Designing a minibinder against a PadR-like transcriptional regulator

The binder covers a surface made of helices and neighboring strands on a bacterial transcriptional regulator of the PadR-like family. The helical part mixes aromatic, small and charged side chains, while the strands display a tryptophan among lysines and arginines. All structures and outcomes described here are computed predictions rather than measurements, and real binding may differ.

Target sequence: MATKALIAASTKPMVLSILSYGENYGYNIIQEVERMSGGELQWTDAMLYPVLKRMEKEKLISSRWVKTESGRKRKYYKITDTGRAKLTEEKTQWLNVNTIFESLWGNQDRLSLTEIQIPIQ

Starting binder sequence: HESEEEKRERLARLYEEISEKFLKEFKEEVEKVDSPEAVRELLARAYERMSEVNRELGPEYEDDFAEVTDKATDLADKKLEELEQ

A model of the two together, with the target as the first chain:
């Protein structure tokens, strides 16, 4: 189960990343994050939608209402050029930290390879 | 005797009525607070409350959730601007 701090730290960069692949809507974003995280990130609409609204105010994303075939309307979000620049910055920061951890854990991972059973199972 | 389409329309109207009552109450509450922190707390509770309503009615109402919470956020932002001028 993901902690509240981890959820807060990962929300903006994950939203930007998802939207960099195309327009999306809130419910689908929640489902994609849950699937990709194997259930570790179980976002709620109460958690996500305030973030989306703030990101829109910061002009990192834009939104529009689209009428669906069922006659209901759906709010779609789209990443902006400003949002893409922010995503590049976020990717650099996260990858830099990951690189540091991989350097620190590299020998431990090799020392722990005798404990890896997934490929044998 | 109610068709699936008639049921969906009935539930949509019910959600709209709940949302209208909620927004009226939210507007009244936000007008009474006197600090940015109180406004932000009210807004956070608004998202949680409407999330609970959305879960009770079903996932197909997520777009209605977005619409009502957008309106609540706009009311909160207006109050924040007044307090921070």
């Amino acid at each position: 189960m993901a902690t509240k701090a981890l959820i807060a730290a990962s929300t903006k960069p994950m939203v930007l990343s998802i939207l960099s692949y195309g327009e999306n809507y809130g419910y689908n974003i929640i489902q994609e994050v849950e699937r990709m995280s194997g259930g570790e990130l179980q976002w709620t609409d109460a958690m996500l939608y305030p973030v989306l609204k703030r990101m829109e105010k910061e002009k990192l994303i834009s939104s529009r209402w689209v009428k669906t075939e069922s006659g209901r309307k759906r709010k779609y979000y789209k990443i902006t050029d400003t949002g893409r620049a922010k995503l590049t910055e976020e990717k650099t920061q996260w990858l830099n930290v990951n690189t540091i951890f991989e350097s620190l854990w590299g020998n431990q991972d090799r020392l722990s390879l005798t404990e890896i059973q997934i490929p044998i199972q | 005797h109610e068709s699936e389409e008639e049921k969906r329309e009935r539930l949509a109207r019910l959600y709209e009525e709940i949302s209208e009552k909620f927004l009226k109450e939210f507007k009244e509450e936000v007008e009474k607070v006197d600090s940015p922190e109180a406004v932000r707390e009210l807004l956070a509770r608004a998202y949680e409350r409407m999330s609970e309503v959305n879960r009770e009615l079903g996932p197909e109402y997520e777009d209605d959730f977005a619409e009502v919470t957008d309106k609540a956020t706009d009311l909160a932002d207006k109050k924040l601007e007044e307090l921070e001028q």

The binder is a helical protein of 85 residues. On its second helix, Tyr47 rests against target Ala46, Tyr49 and Pro50, while Ser51 and Asn54 hydrogen-bond to target Asp45. The following loop meets target Tyr27 and Arg72. On the third helix, Phe65 and Ala66 lie against target Tyr49, and a series of acidic residues pairs with the target's basic side chains. Each round modifies the best design so far and is compared with it.

Round 1. Leu14Val + Asn54Arg + Phe65Tyr is computed to be strongly unfavorable. Binder Leu14, in the first helix, has no consistent contact with the target, whereas Asn54 and Phe65 both meet target Asp45. The variant cannot be placed reliably on the target, so its new contacts are unknown and no single substitution can be blamed. The starting design is kept.

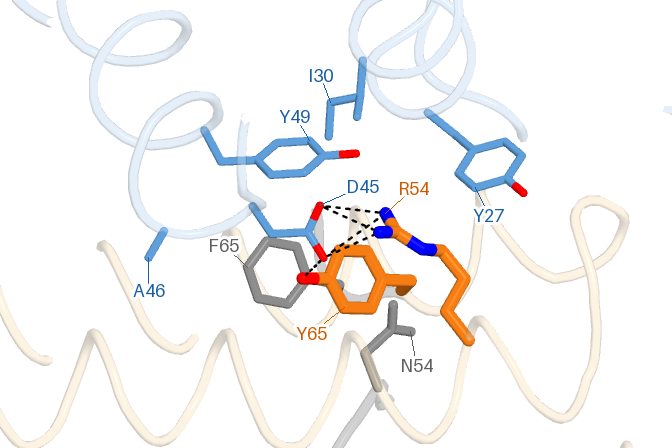
Phe65Tyr and Asn54Arg near target Tyr27, Asp45 and Tyr49, with old side chains in gray, new ones in orange and target residues in blue. Here and below, any dashes link polar atoms that lie close in one sampled model; the discussion ignores those that don't recur across predictions.

Round 2. Asp64Glu + Phe65Thr is also computed to be strongly unfavorable, and the starting design stands. Before the change, binder Asp64 forms a salt bridge with target Arg72, and Phe65 covers target Asp45 and Tyr49. Afterward, no dependable binding arrangement emerges. Glutamate keeps the charge but lengthens the side chain, while threonine removes a ring and suits helices poorly, so either could be responsible.

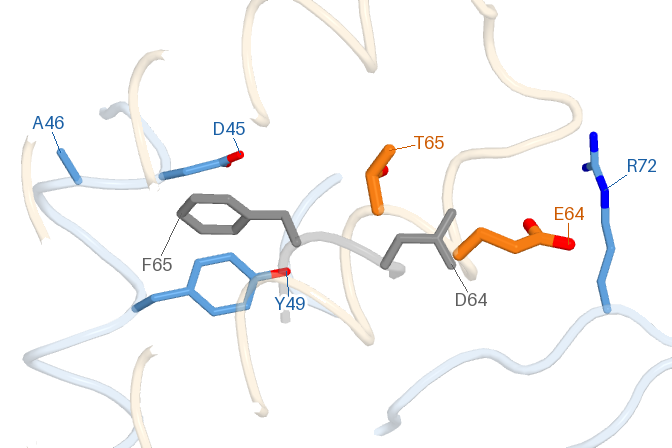
Phe65Thr and Asp64Glu with target Asp45, Ala46, Tyr49 and Arg72.

Round 3. For Arg8Tyr + Phe65Tyr + Thr73Ala, the effect is computed to be strongly favorable. Arg8, on the binder's first helix, has no lasting contact, but Tyr8 lies against target Arg72. Binder Tyr65 keeps the contacts with target Asp45 and Tyr49, and Ala73, like the threonine before it, touches target Lys53. Removing a positive charge near an arginine may help, as may alanine's preference for helices, but this round cannot separate the causes. All three substitutions are carried forward.

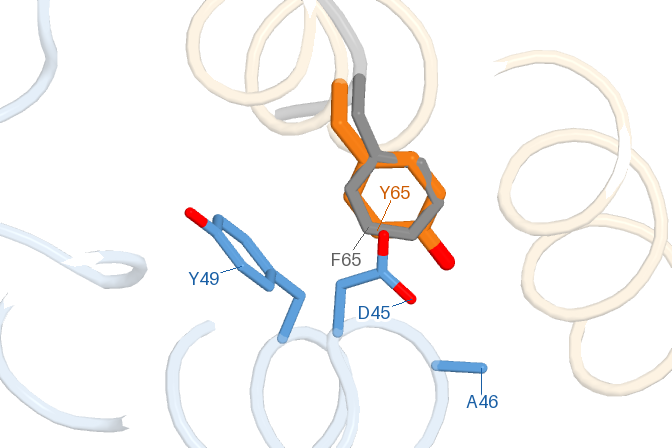
Phe65Tyr beside target Asp45, Ala46 and Tyr49.

Round 4. Tyr47Phe + Asp63Trp is computed to be highly unfavorable and is dropped. Binder Tyr47 sits on target Ala46, Tyr49 and Pro50, and Asp63 forms a salt bridge with target Arg74. The variant loses a hydroxyl at one site and trades a charge for a bulky ring at the other. Its position on the target is too uncertain to show which matters.

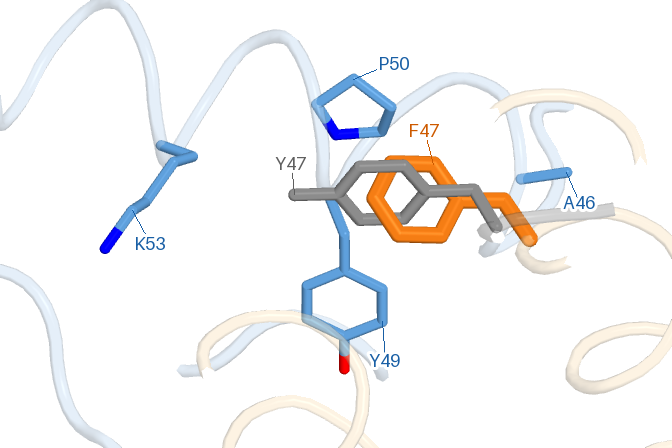
Tyr47Phe with target Ala46, Tyr49, Pro50 and Lys53.

Round 5. With Glu62Lys + Tyr65Phe, the change is computed to be unfavorable. Near the start of the binder's third helix, Lys62 retains the glutamate's contact with target Tyr27 and adds a backbone hydrogen bond to target Tyr49. Phe65 touches the same residues as Tyr65. These contacts do not explain the decline, though an added positive charge may suit this basic surface poorly. Neither substitution is kept.

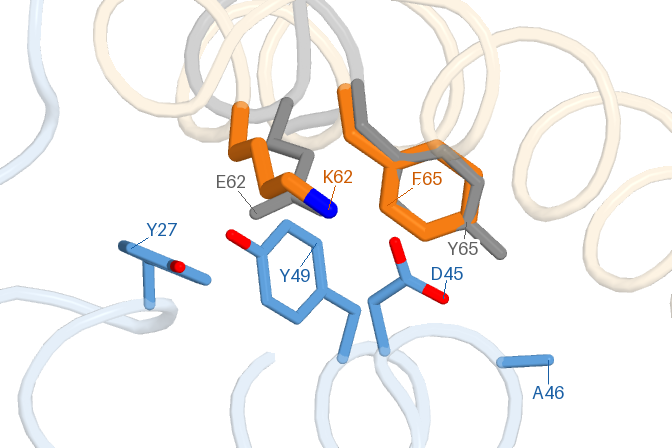
Glu62Lys and Tyr65Phe near target Tyr27, Asp45 and Tyr49.

Round 6. Ala66Ile + Asp77Tyr is computed to be favorable. On the binder's third helix, Ile66 keeps alanine's contacts with target Tyr49 and Lys75 and also reaches target Trp65. Farther along, Tyr77 replaces a salt bridge to target Lys57 with packing, plausibly because a ring can lie along the hydrocarbon part of a lysine. Elsewhere, binder Glu62 gains a hydrogen bond to target Tyr49, while Asp63 lets go of target Arg74. Both substitutions enter the best design so far.

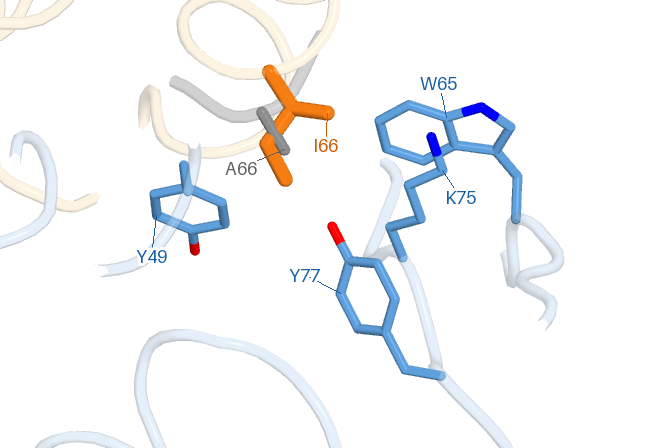
Ala66Ile among target Tyr49, Trp65, Lys75 and Tyr77.

Round 7. On its own, Tyr47Glu is computed to be strongly unfavorable. The binder loses the ring that covers target Ala46, Tyr49 and Pro50, and no trustworthy complex is predicted. A likely reason is that this largely nonpolar patch offers a carboxylate little in return for the water it must shed. Tyr47 stays.

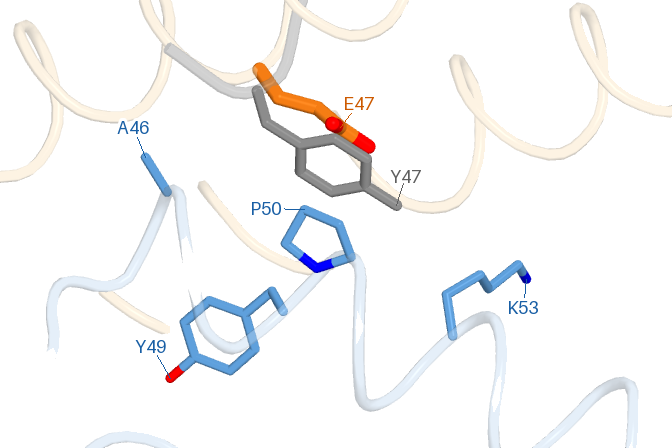
Tyr47Glu with target Ala46, Tyr49, Pro50 and Lys53.

Round 8. The combination Tyr47Phe + Ser51Ile + Asp74Ser is computed to be very unfavorable and is set aside. It removes the hydroxyl of binder Tyr47, the Ser51 hydroxyl that bonds to target Asp45, and the Asp74 charge that pairs with target Lys53. The new contacts cannot be assigned with confidence. Both variants containing Phe47 fare badly, but each has other substitutions, so a need for the tyrosine hydroxyl remains unproven.

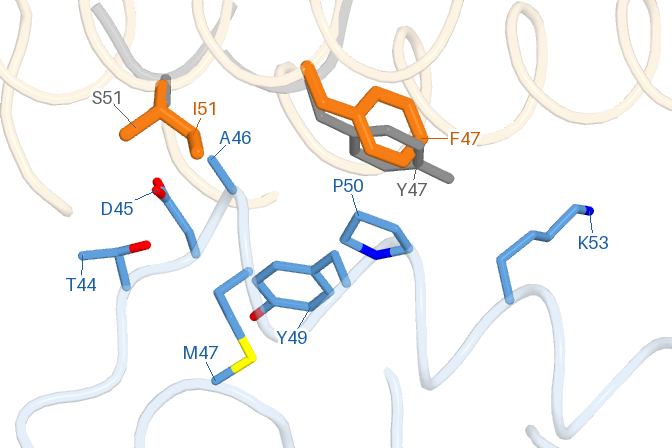
Tyr47Phe and Ser51Ile, laid onto the earlier design's pose, near target Asp45, Ala46, Tyr49 and Pro50.

Round 9. Tyr61Thr + Ile66Trp is computed to be strongly unfavorable. In the binder's loop, Tyr61 rests on target Arg72, whereas Thr61 meets target Tyr27. Trp66, despite its size, keeps only target Tyr49 and loses target Trp65 and Lys75. Binder Tyr47 also leaves target Ala46, and Glu60 loses its backbone hydrogen bond to target Arg72. Such scattered changes suggest that the binder shifts, perhaps to accommodate the large ring. The pair is discarded.

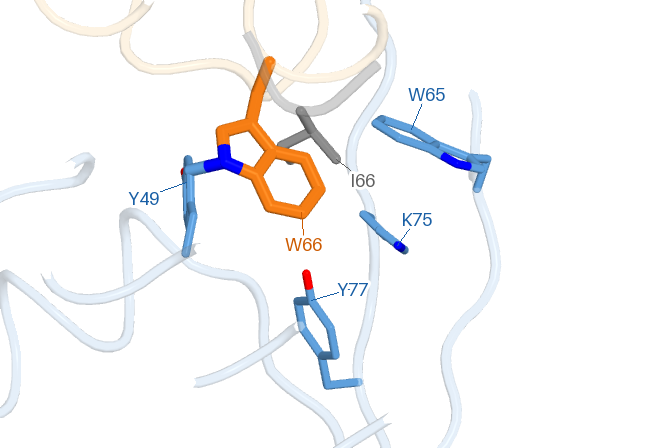
Ile66Trp among target Tyr49, Trp65, Lys75 and Tyr77.

Round 10. The effect of Glu62Gln + Tyr65Phe + Asp74Lys is computed to be highly unfavorable, so none is retained. Binder Gln62 still hydrogen-bonds to target Tyr49 but lacks the glutamate's bond to the backbone of target Tyr27. Phe65 no longer holds against target Asp45 and Tyr49, and Lys74 forfeits the salt bridge to target Lys53. A poorer charge match is a reasonable inference, since the binder loses acids and gains a base opposite a basic surface.

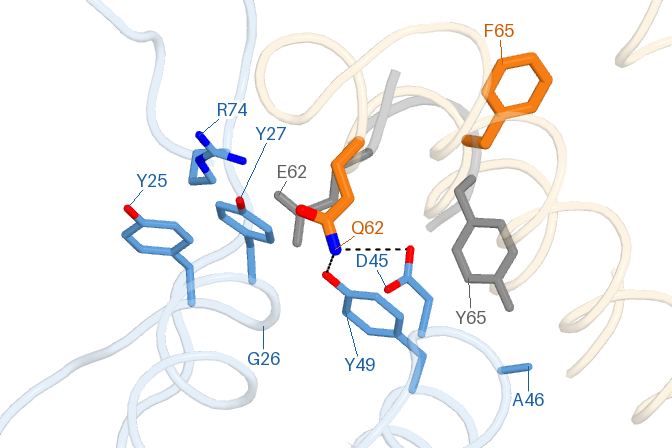
Glu62Gln and Tyr65Phe near target Tyr27, Asp45, Tyr49 and Arg74.

Round 11. Tyr65Phe + Glu67Gln is computed to be roughly neutral. Here binder Phe65 preserves the contacts with target Asp45 and Tyr49. Gln67 stays against target Trp65 but gives up the glutamate's salt bridge to target Lys73. That bridge and the Tyr65 hydroxyl both appear dispensable in this setting. The best design so far is unchanged.

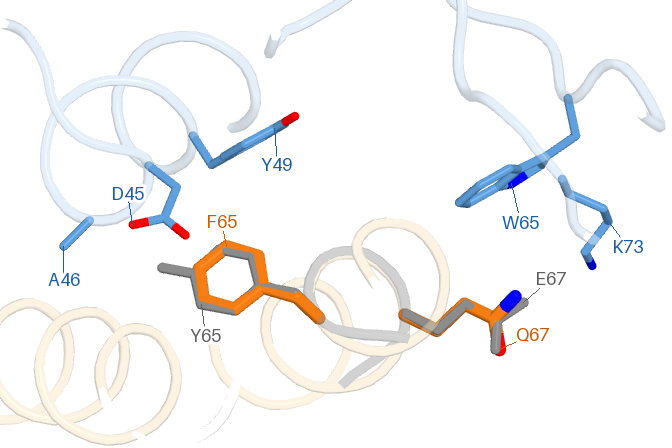
Tyr65Phe and Glu67Gln with target Asp45, Tyr49, Trp65 and Lys73.

Round 12. Asp63Ala + Glu81Asp is computed to make little difference and is not adopted. Binder Ala63 still touches target Trp65 and Lys73, but without the aspartate's salt bridge to target Arg72 or its hydrogen bond to the Lys73 backbone. Late in the third helix, the shorter Asp81 only grazes target Lys57, with which Glu81 forms a salt bridge. Other contacts to target Arg72 also lapse. These interactions may contribute little because water competes for them.

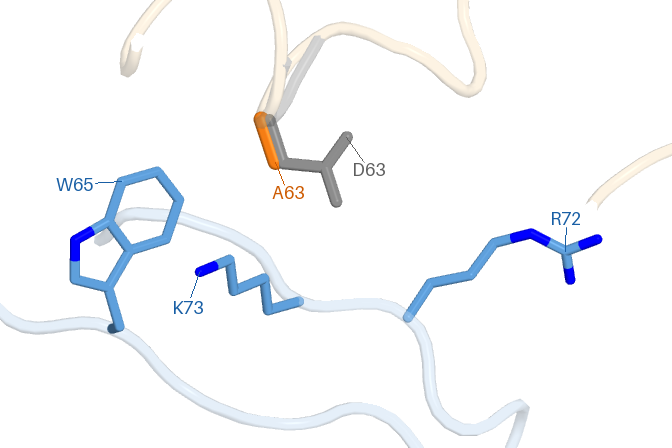
Asp63Ala beside target Trp65, Arg72 and Lys73.

Round 13. For Tyr8Arg + Tyr65Phe + Thr69Val, the result is computed to be about neutral, and the variant is not kept. Binder Arg8 loses the tyrosine's hydrogen bond and packing with target Arg72, Phe65 keeps its neighbors, and position 69 has no regular target contact with either side chain. Notice that two substitutions from round 3 are undone at no evident cost. This hints that Thr73Ala matters, although Val69 and the substitutions from round 6 could be compensating.

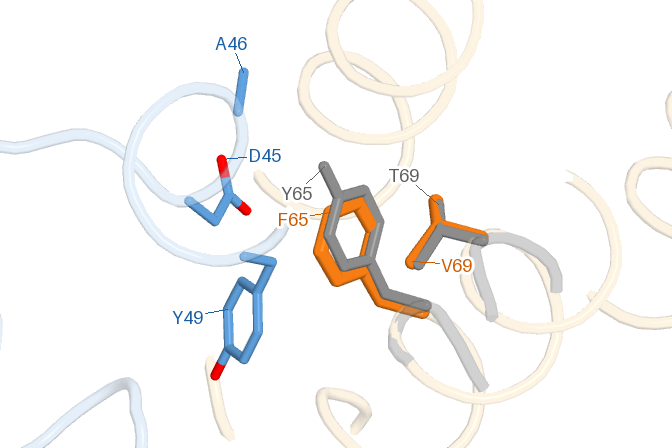
Tyr65Phe and Thr69Val with target Asp45, Ala46 and Tyr49.

Round 14. Tyr47His + Glu62Asp is computed to be unfavorable. Like tyrosine, binder His47 lies on target Ala46, Tyr49 and Pro50. Asp62 keeps the hydrogen bond to target Tyr49 but loses the packing against it and the bond to the backbone of target Tyr27. The cost could come from the smaller, more polar ring, the shorter acid, or both. Tyr47 and Glu62 remain.

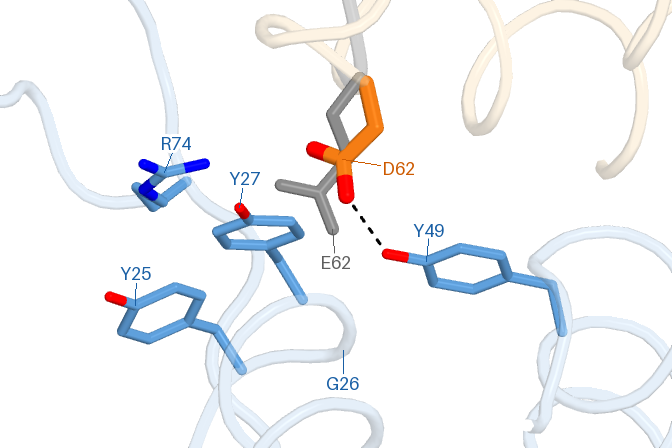
Glu62Asp near target Tyr25, Tyr27, Tyr49 and Arg74.

Round 15. Tyr8Phe + Glu48Lys is computed to be essentially neutral. Binder Phe8 rests on target Arg72 without the tyrosine's hydrogen bond, again suggesting that this bond adds little. Position 48, on the second helix, only brushes target Ala46 with either charge, which may be why the reversal is tolerated. Neither substitution is carried forward.

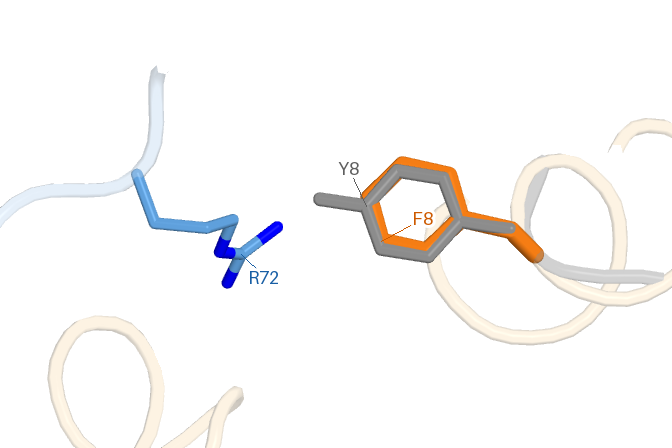
Tyr8Phe beside target Arg72.

Round 16. The single substitution Ile66Ala is computed to be favorable and is kept. Binder Ala66 stays on target Tyr49 while giving up target Trp65 and Lys75. Binder Asp63 returns to target Arg74, and Glu62 loses its hydrogen bonds to target Tyr27 and Tyr49 and approaches the like-charged target Asp45. The contacts alone do not explain the gain, but a small, helix-favoring residue may let the third helix settle more comfortably. This design differs from that of round 3 only by Asp77Tyr, which identifies that substitution as favorable in the predictions.

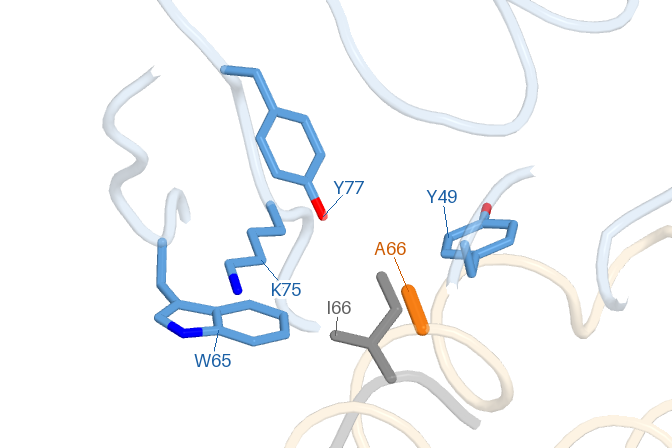
Ile66Ala among target Tyr49, Trp65, Lys75 and Tyr77.

The best design overall comes from round 16 and carries Arg8Tyr + Phe65Tyr + Thr73Ala + Asp77Tyr. Relative to the start, this set is computed to be strongly favorable, and the interface is predicted with confidence.

Final binder sequence: HESEEEKYERLARLYEEISEKFLKEFKEEVEKVDSPEAVRELLARAYERMSEVNRELGPEYEDDYAEVTDKAADLAYKKLEELEQ

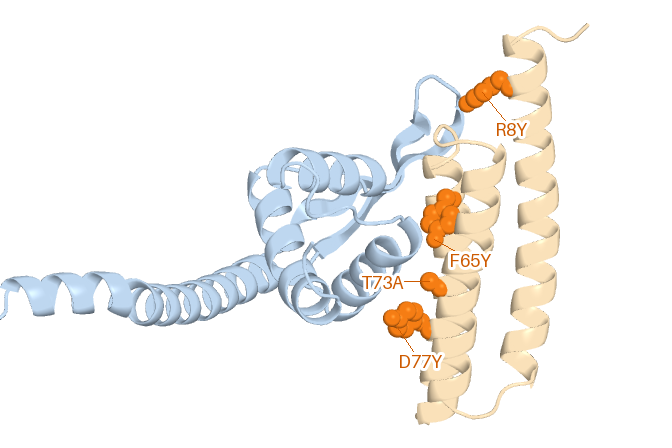
The whole final complex, with the target in pale blue, the binder in pale orange and the side chains that differ from the start as orange spheres.

Against this target, the predictions favor aromatic side chains over the helical patch formed by target Asp45, Ala46, Tyr49 and Pro50. Tyrosine is the preferred residue tried at binder position 47, with Ser51 nearby to hydrogen-bond to target Asp45, while position 65 can take tyrosine or, in some settings, phenylalanine. Beside these rings, alanine is favored at position 66, even though isoleucine touches more of the target. Farther along the helix, binder Tyr77 is favored over aspartate against target Lys53 and Lys57, and Ala73 may contribute as well.

Around this core, the predictions favor an acidic face, with binder Asp63, Asp64, Asp70 and Asp74 pairing with target Arg74, Arg72, Lys75 and Lys53, respectively. Not every polar contact is needed, since those from binder positions 8, 63, 67 and 81 can be lost with little computed effect. The clearest things to avoid are an acid at position 47 and extra bulk at position 66. Variants that remove the ring at 61 or 65, replace Glu62 or remove the acid at 74 are also computed to be unfavorable, although that evidence comes only from combined substitutions.